Target, bacterial large ribosomal subunit protein bL21: MFAIIETGGKQYRVQEGWRFNVERLDAAAGSEFVLDKVLLVNNGGTIAVGSPYLDGGKVTCEVLAHGRDKKVVVFKKRRRKDSAVKRGHRQEFTTLKVKAISA

Starting nanobody, numbered sequentially along the chain: DVQLVESGGGLVQAGGSLRLSCAASGFTSSNAFMYWGRQAPGKGREWVSGIDGSGTYTAYASSVKGRFTISRDNAKNTLYLQMNNLKPEDTALYYCARYDDIGFGEVRLYWGQGTQVTVSS

Co-folded model of the target and the binder:
């Protein structure tokens, strides 16, 4: 059984018990979070596909943690020759654990 | 770089059959979930049939169940839809879609341009 959900402008294939990182959500670690933009559910041979989202589709998650993918690795081969692009954007993320998939 | 190309559409009499093909190219994974959808004139898109990457799980919309058969040949990167006992209501632009795995749990939806099926009474 799996679902495809959309959050933060991105789409993810998820199964119960899986952990995955998404764009930062406004939710406390340890709380429950429901993803309600469900594009598709495959339930052991029963497949439902939304147009674009399934009515009543939801994926219930536990919020495990928040973090930043901020560690910009500065690769300087030469100080004057190469300018590796340093972007000031921090990729904030939320780690979710899938508790239940329902349609 | 990635491409989905449908073929096999045409004009057919009610009760007839057609076989649609969707050739996939430029994708790095053979195990993506794929499906057929259709869009009748003046209507929204309707899901028709889906198949998992291995071909083990298939599903059908109630309106086509028992008449349509989805299959895939992963060696040829090709998705098929065998359509039997066609009805005028099946008239639509048929398109294939693929949820491609792009890493770290993220997927991306790609669509073909579609192939027209017209069922005359």

Every structure and binding outcome below was predicted from a model of the interface, and none was measured.

## Candidate 1: Ala59Glu

With Ala59Glu introduced in CDR2, predicted binding was much looser. The binder's alanine had rested against target Ile47, and with glutamate the nanobody could not be placed reliably. A larger, charged side chain probably suited that hydrophobic neighbour poorly. The starting design remained the running best.

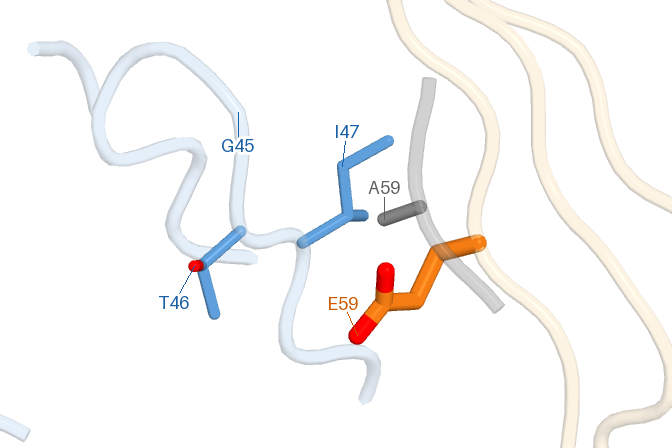
Ala59Glu beside target Gly45, Thr46 and Ile47, with the old side chain gray, the new one orange and target residues blue. Here and below, any dashes link polar atoms that lie close in one sampled model; the discussion ignores those that don't recur across predictions.

## Candidate 2: Leu109Phe

Variant Leu109Phe, modelled against the target, showed a large loss in affinity. This CDR3 leucine had only grazed target Gln11, yet phenylalanine left the complex without a dependable arrangement. So light a contact did not explain the size of the loss.

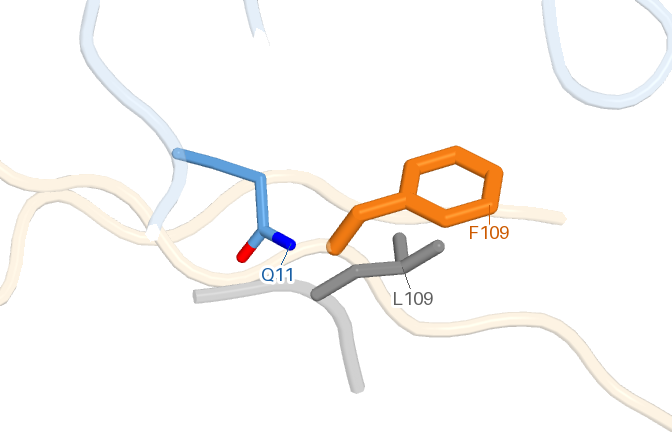
Leu109Phe next to target Gln11.

## Candidate 3: Glu106Ile

The Glu106Ile mutant looked like a large step backward in predicted binding. In CDR3, Glu106 had lain against target Lys10 and Tyr12, whereas the isoleucine version found no convincing fit. An acidic side chain may have complemented the lysine in a way that a branched hydrocarbon could not.

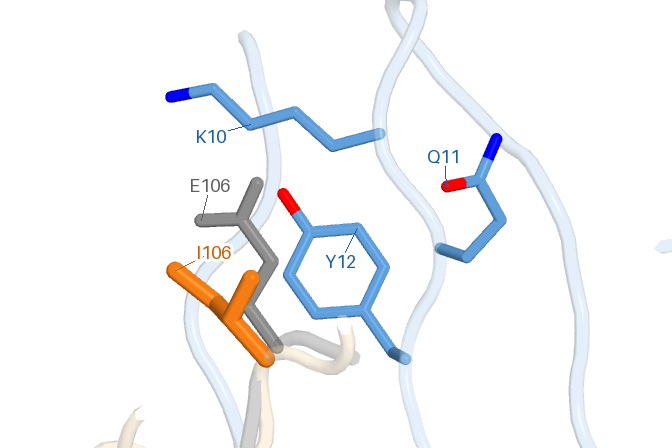
Glu106Ile with target Lys10, Gln11 and Tyr12.

## Candidate 4: Asn31Asp and Glu106Leu

Introducing Asn31Asp and Glu106Leu gave looser predicted binding. Asn31 in CDR1 had made no lasting contact, while Glu106 had met target Lys10 and Tyr12. The variant's placement was uncertain. Losing the glutamate seemed the likelier cause, although the replacements were not tested separately.

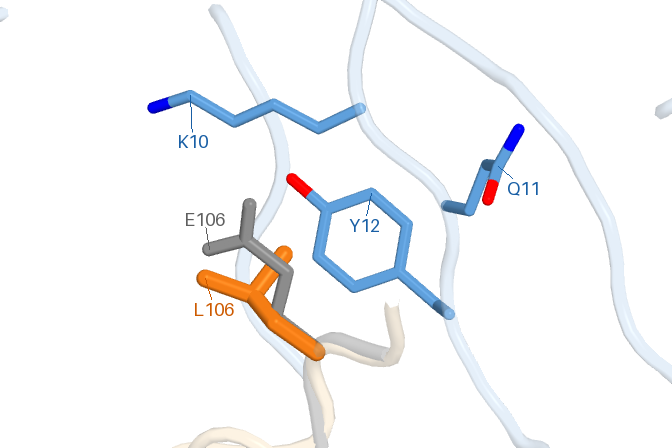
Glu106Leu with target Lys10, Gln11 and Tyr12.

## Candidate 5: Gly105Pro

Variant Gly105Pro, modelled against the target, showed a gain in affinity. Proline kept the glycine's backbone hydrogen bond to the backbone of target Arg13 and added contact with target Phe20. Elsewhere in CDR3, Phe104 reached target Trp18, and Leu109 gained a backbone hydrogen bond to target Gln11. Having a side chain to set against the aromatic ring may have helped seat the loop. This became the running best.

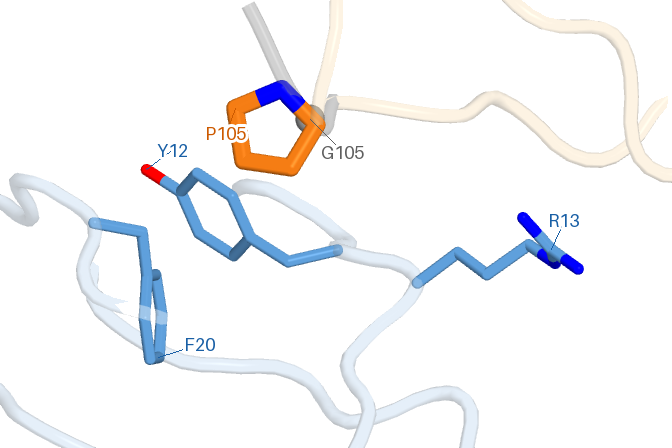
Gly105Pro among target Tyr12, Arg13 and Phe20.

## Candidate 6: Asn31Asp and Tyr57Thr

The mutant with Asn31Asp and Tyr57Thr looked like an improvement in predicted binding. Binder position 31 still had no consistent partner. In CDR2, Tyr57 had touched target Gly45, and the smaller threonine touched both Gly45 and Ile47. That suggested a closer fit, but neither replacement could be credited alone. Both were carried forward.

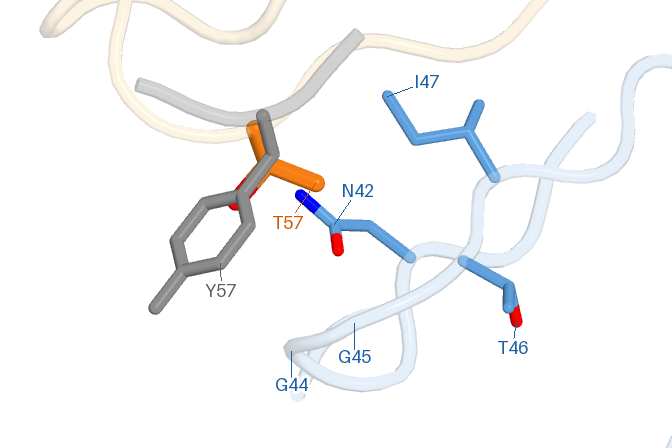
Tyr57Thr near target Gly44, Gly45 and Ile47.

## Candidate 7: Gly26Gln and Tyr99Asn

With Gly26Gln and Tyr99Asn introduced, predicted binding was much looser. Position 26 in CDR1 made no regular contact before or after. In CDR3, Tyr99 had covered target Ile4 and Leu39, while asparagine reached only Ile4.

The binder also shifted. Its Tyr35 met target Leu40 and Ile47, and its Arg45 met target Ser51, but its Phe33 left Leu40, and its Thr57 and Ala59 left Ile47. A polar amide facing hydrophobic residues was a plausible cause of the loss, though it was not isolated.

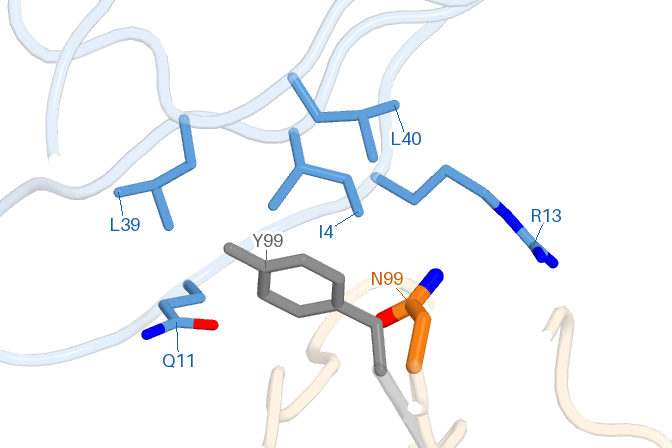
Tyr99Asn facing target Ile4, Leu39 and Leu40.

## Candidate 8: Glu106Arg and Leu109Asp

The variant with Glu106Arg and Leu109Asp showed a large loss in computed affinity. Binder Glu106 had contacted target Lys10 and Tyr12, and binder Leu109 had made a backbone hydrogen bond to target Gln11. No trustworthy complex emerged afterwards. Arginine may have been repelled by Lys10, though the aspartate could also have contributed.

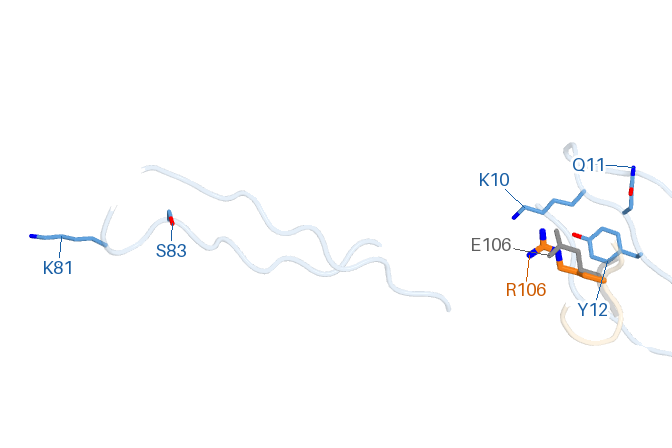
Glu106Arg near target Lys10, Tyr12 and Lys81.

## Candidate 9: Asp52Phe and Tyr99Arg

The mutant with Asp52Phe and Tyr99Arg looked like a major setback for predicted binding. Asp52 in CDR2 had brushed target Asn42 and Ile47, and binder Tyr99 had leaned on target Ile4 and Leu39. The new contacts could not be assigned with confidence. Either a charge on that hydrophobic patch or extra bulk at 52 might have been responsible.

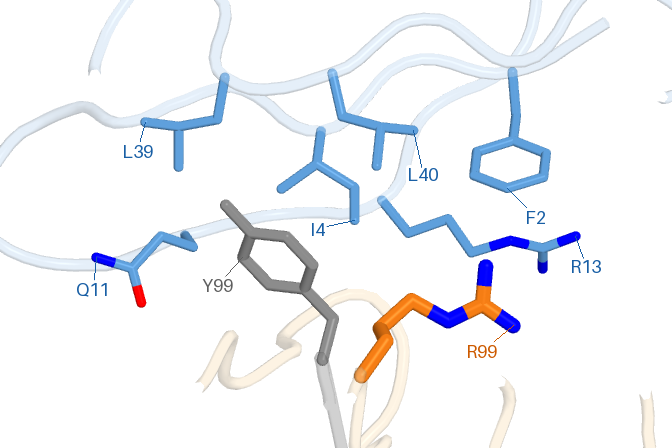
Tyr99Arg with target Ile4, Arg13, Leu39 and Leu40.

## Candidate 10: Glu106Ser

Introducing Glu106Ser gave looser predicted binding. Where the binder's glutamate had pressed against target Lys10 and Tyr12, serine only skimmed target Gln11 and Tyr12. It was probably too short to fill the same space, and it offered no negative charge to the lysine.

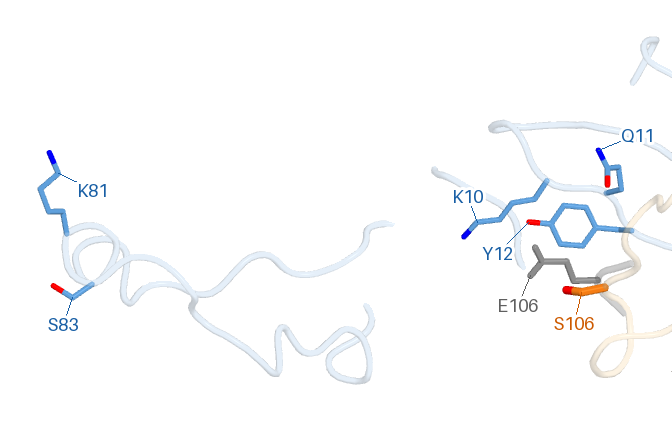
Glu106Ser beside target Lys10, Gln11 and Tyr12.

## Candidate 11: Pro105His and Val107Gln

The variant with Pro105His and Val107Gln, modelled against the target, showed a steep loss in affinity. Binder Pro105 and Val107 had formed backbone hydrogen bonds with target Arg13 and Gln11, respectively. The proline had also touched target Phe20, and the valine target Ile4, Gln11 and Tyr12. With both replaced, no clear binding mode remained. A longer, polar residue at 107 may have upset the backbone pairing, but histidine's share was unknown.

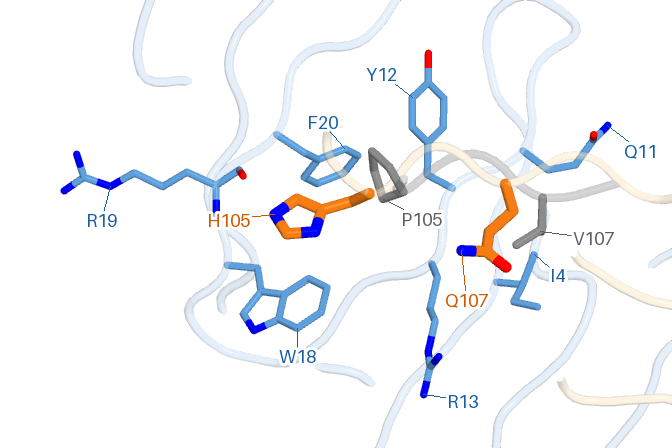
Pro105His and Val107Gln along target Ile4, Gln11, Tyr12, Arg13 and Phe20.

## Candidate 12: Glu106Pro

The Glu106Pro mutant looked like a large step backward in predicted affinity. It removed the side chain that had met target Lys10 and Tyr12, and the binder's position became uncertain. Proline also restricts the backbone, which may have disturbed the hydrogen bonds on either side.

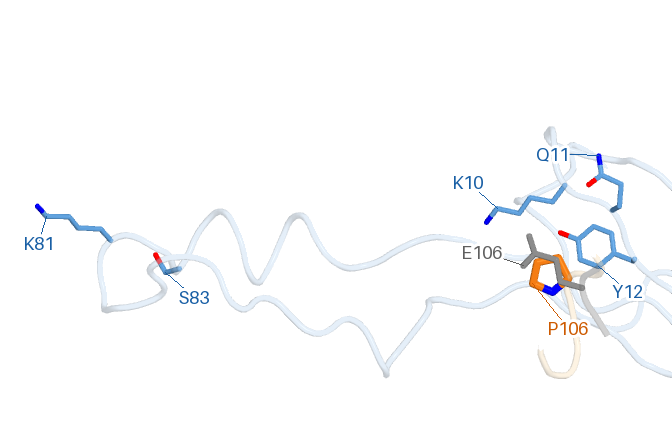
Glu106Pro opposite target Lys10, Gln11 and Tyr12.

## Candidate 13: Arg108Lys

With Arg108Lys introduced in CDR3, predicted binding held about steady. Both side chains made only glancing contact with target Gln11, so exchanging one long, positive residue for another presumably altered little. The running best kept arginine.

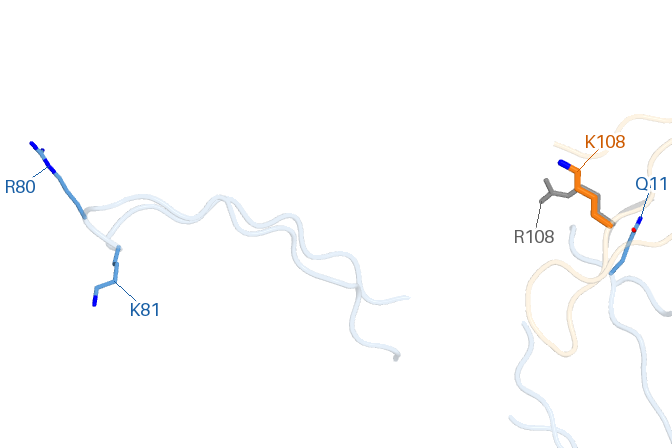
Arg108Lys near target Gln11, Arg80 and Lys81.

## Candidate 14: Glu106Asp and Val107Tyr

The variant with Glu106Asp and Val107Tyr showed a large loss in computed affinity. The original pair had engaged target Ile4 and the strand from Lys10 to Tyr12, and the new pair gave no reliable complex. Aspartate kept the charge with less reach, while tyrosine may have overfilled the valine's space. Their effects could not be separated.

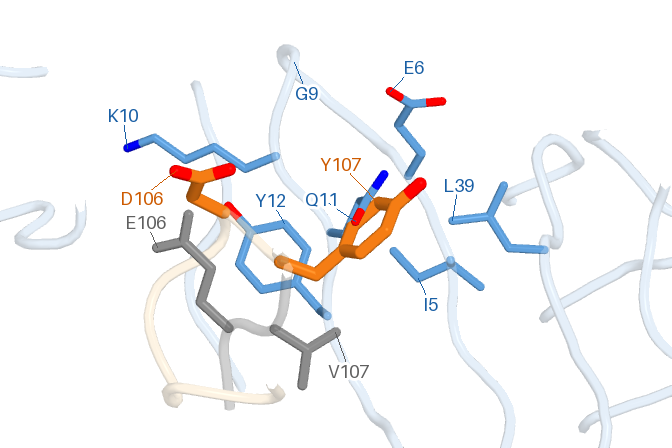
Val107Tyr and Glu106Asp laid onto the earlier design's pose, beside target Lys10, Gln11, Tyr12 and Leu39.

## Candidate 15: Pro105Arg

The Pro105Arg mutant looked like a wash for predicted binding. Arginine preserved the backbone bond to target Arg13 and the contact with target Phe20. It also reached target Trp18, while binder Phe104 lost its own contact there, so the two changes may have cancelled. Proline's ring appeared not to be essential, but it stayed in the running best.

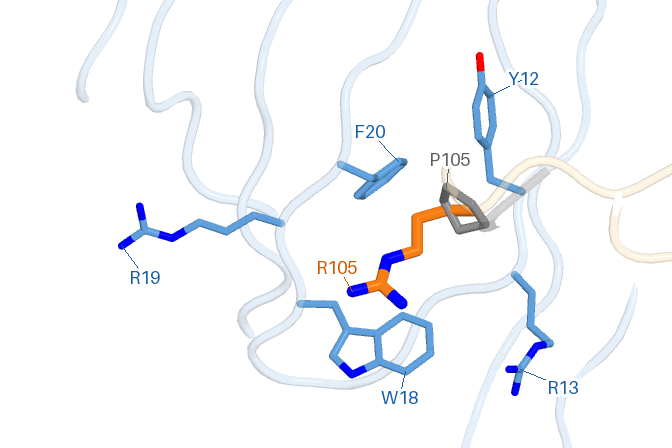
Pro105Arg among target Arg13, Trp18 and Phe20.

## Candidate 16: Tyr99Val

Introducing Tyr99Val gave tighter predicted binding. Valine held on to target Ile4 and gave up target Leu39, and the nanobody shifted. Binder Tyr35, Arg45 and Trp47 gained contacts with target Leu40, Ser51 and Ile47, respectively. Binder Phe33 left Leu40, and binder Thr57 and Ala59 left Ile47.

The candidate containing Tyr99Asn had rearranged similarly and fared badly, so movement alone did not explain the gain. A compact, nonpolar side chain probably suited Ile4 better. Valine was carried forward.

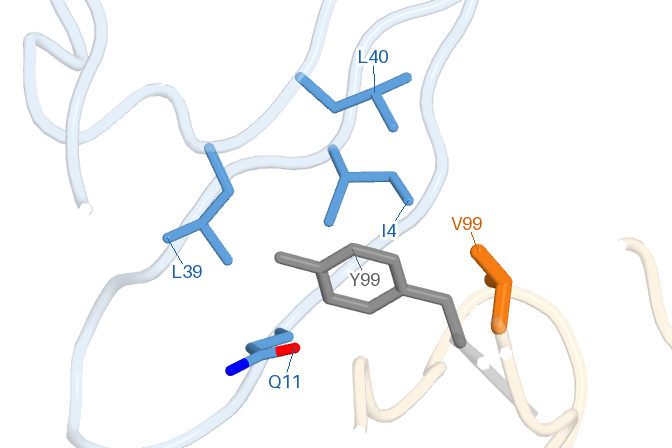
Tyr99Val facing target Ile4, Gln11, Leu39 and Leu40.

## Candidate 17: Val107Leu

Variant Val107Leu, modelled against the target, showed a large loss in affinity. Binder Val107 had nestled among target Ile4, Gln11, Tyr12 and Arg13, with its backbone bonded to that of Gln11. Leucine yielded no credible placement. Since both are hydrophobic, the extra length or different branching was the likely problem.

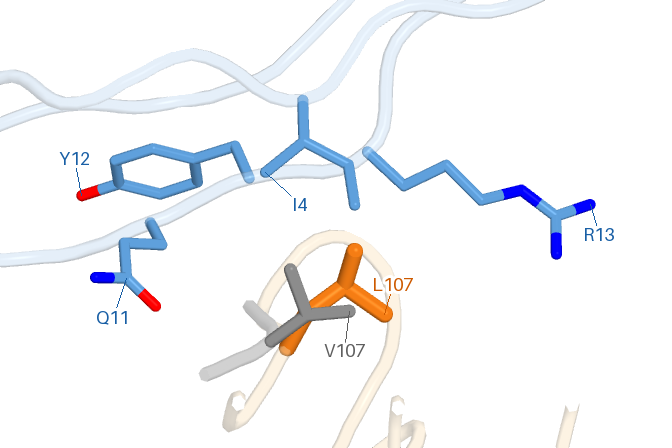
Val107Leu amid target Ile4, Gln11, Tyr12 and Arg13.

## Candidate 18: Tyr35Met

The Tyr35Met mutant looked like an improvement in predicted affinity. At this CDR1 position, methionine lay against target Leu40 and Val49, as tyrosine had. Binder framework residues Arg45 and Trp111 now also reached Val49, while Arg45 stopped resting against target Ser51. The slimmer, flexible side chain may have let the framework settle around Val49. This became the running best.

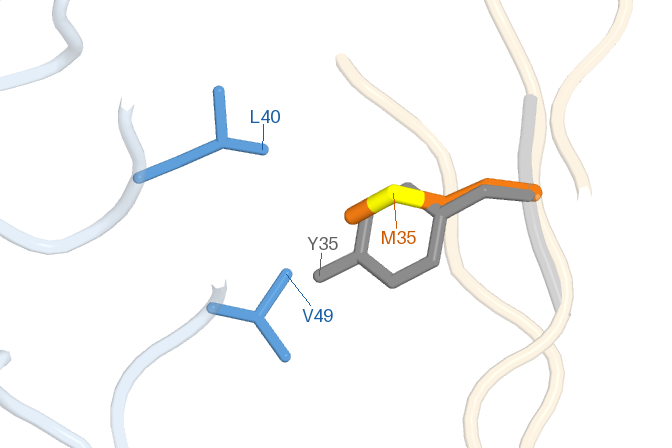
Tyr35Met against target Leu40 and Val49.

## Candidate 19: Val107Ala

With Val107Ala introduced, predicted binding was looser. Alanine retained the backbone bond to target Gln11 and the contact with target Arg13, but lost the valine's close fit against target Ile4, Gln11 and Tyr12. It probably left the site underfilled, and valine was retained.

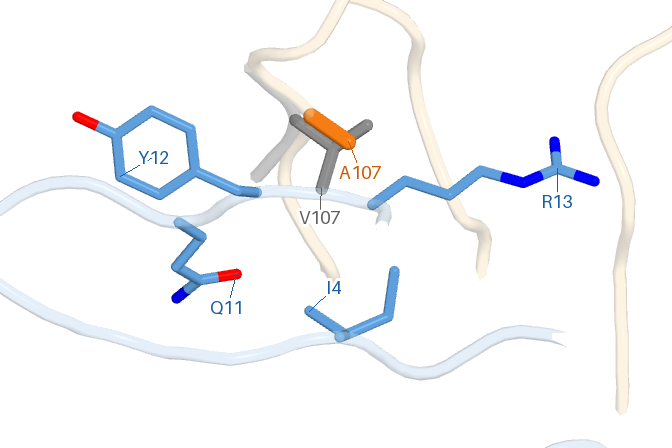
Val107Ala amid target Ile4, Gln11, Tyr12 and Arg13.

## The final design

The best design overall was candidate 18, which carried Asn31Asp, Tyr35Met, Tyr57Thr, Tyr99Val and Gly105Pro. Its interface was modelled with confidence, and its predicted binding was far better than that of the starting nanobody.

Final sequence: DVQLVESGGGLVQAGGSLRLSCAASGFTSSDAFMMWGRQAPGKGREWVSGIDGSGTTTAYASSVKGRFTISRDNAKNTLYLQMNNLKPEDTALYYCARVDDIGFPEVRLYWGQGTQVTVSS

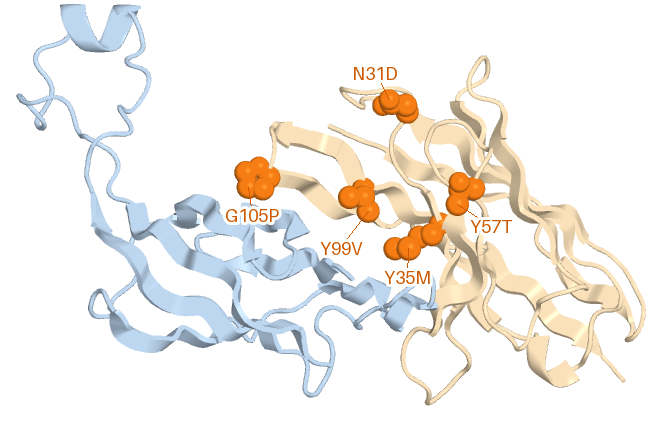
The whole final complex, with the target pale blue, the binder pale orange and side chains that differ from the start as orange spheres.

## What the target wanted from a binder

The predictions favored a CDR3 paired with the target strand from Lys10 to Arg13, through backbone hydrogen bonds at binder positions 105, 107 and 109. Valine suited 107 better than either smaller alanine or larger leucine. Glutamate was preferred at 106, beside target Lys10 and Tyr12, and every candidate that replaced it fared worse. At 105, proline improved on glycine and arginine did about as well, with target Trp18 covered by binder Phe104 or by the arginine itself.

They also favored modestly sized, nonpolar side chains on the target's hydrophobic surface: valine at binder position 99 against target Ile4, and methionine at 35 against target Leu40 and Val49. Binder Phe33, Arg45, Trp47 and Trp111 completed the cover over target Ile47 and Val49, though they were never varied. Asp31 and Thr57 in the binder were supported only as a pair.

The predictions argued against glutamate at binder position 59, phenylalanine at 109, and replacing Glu106 or Val107. Asparagine and arginine at 99 also looked unfavorable, although each was tried only alongside another replacement.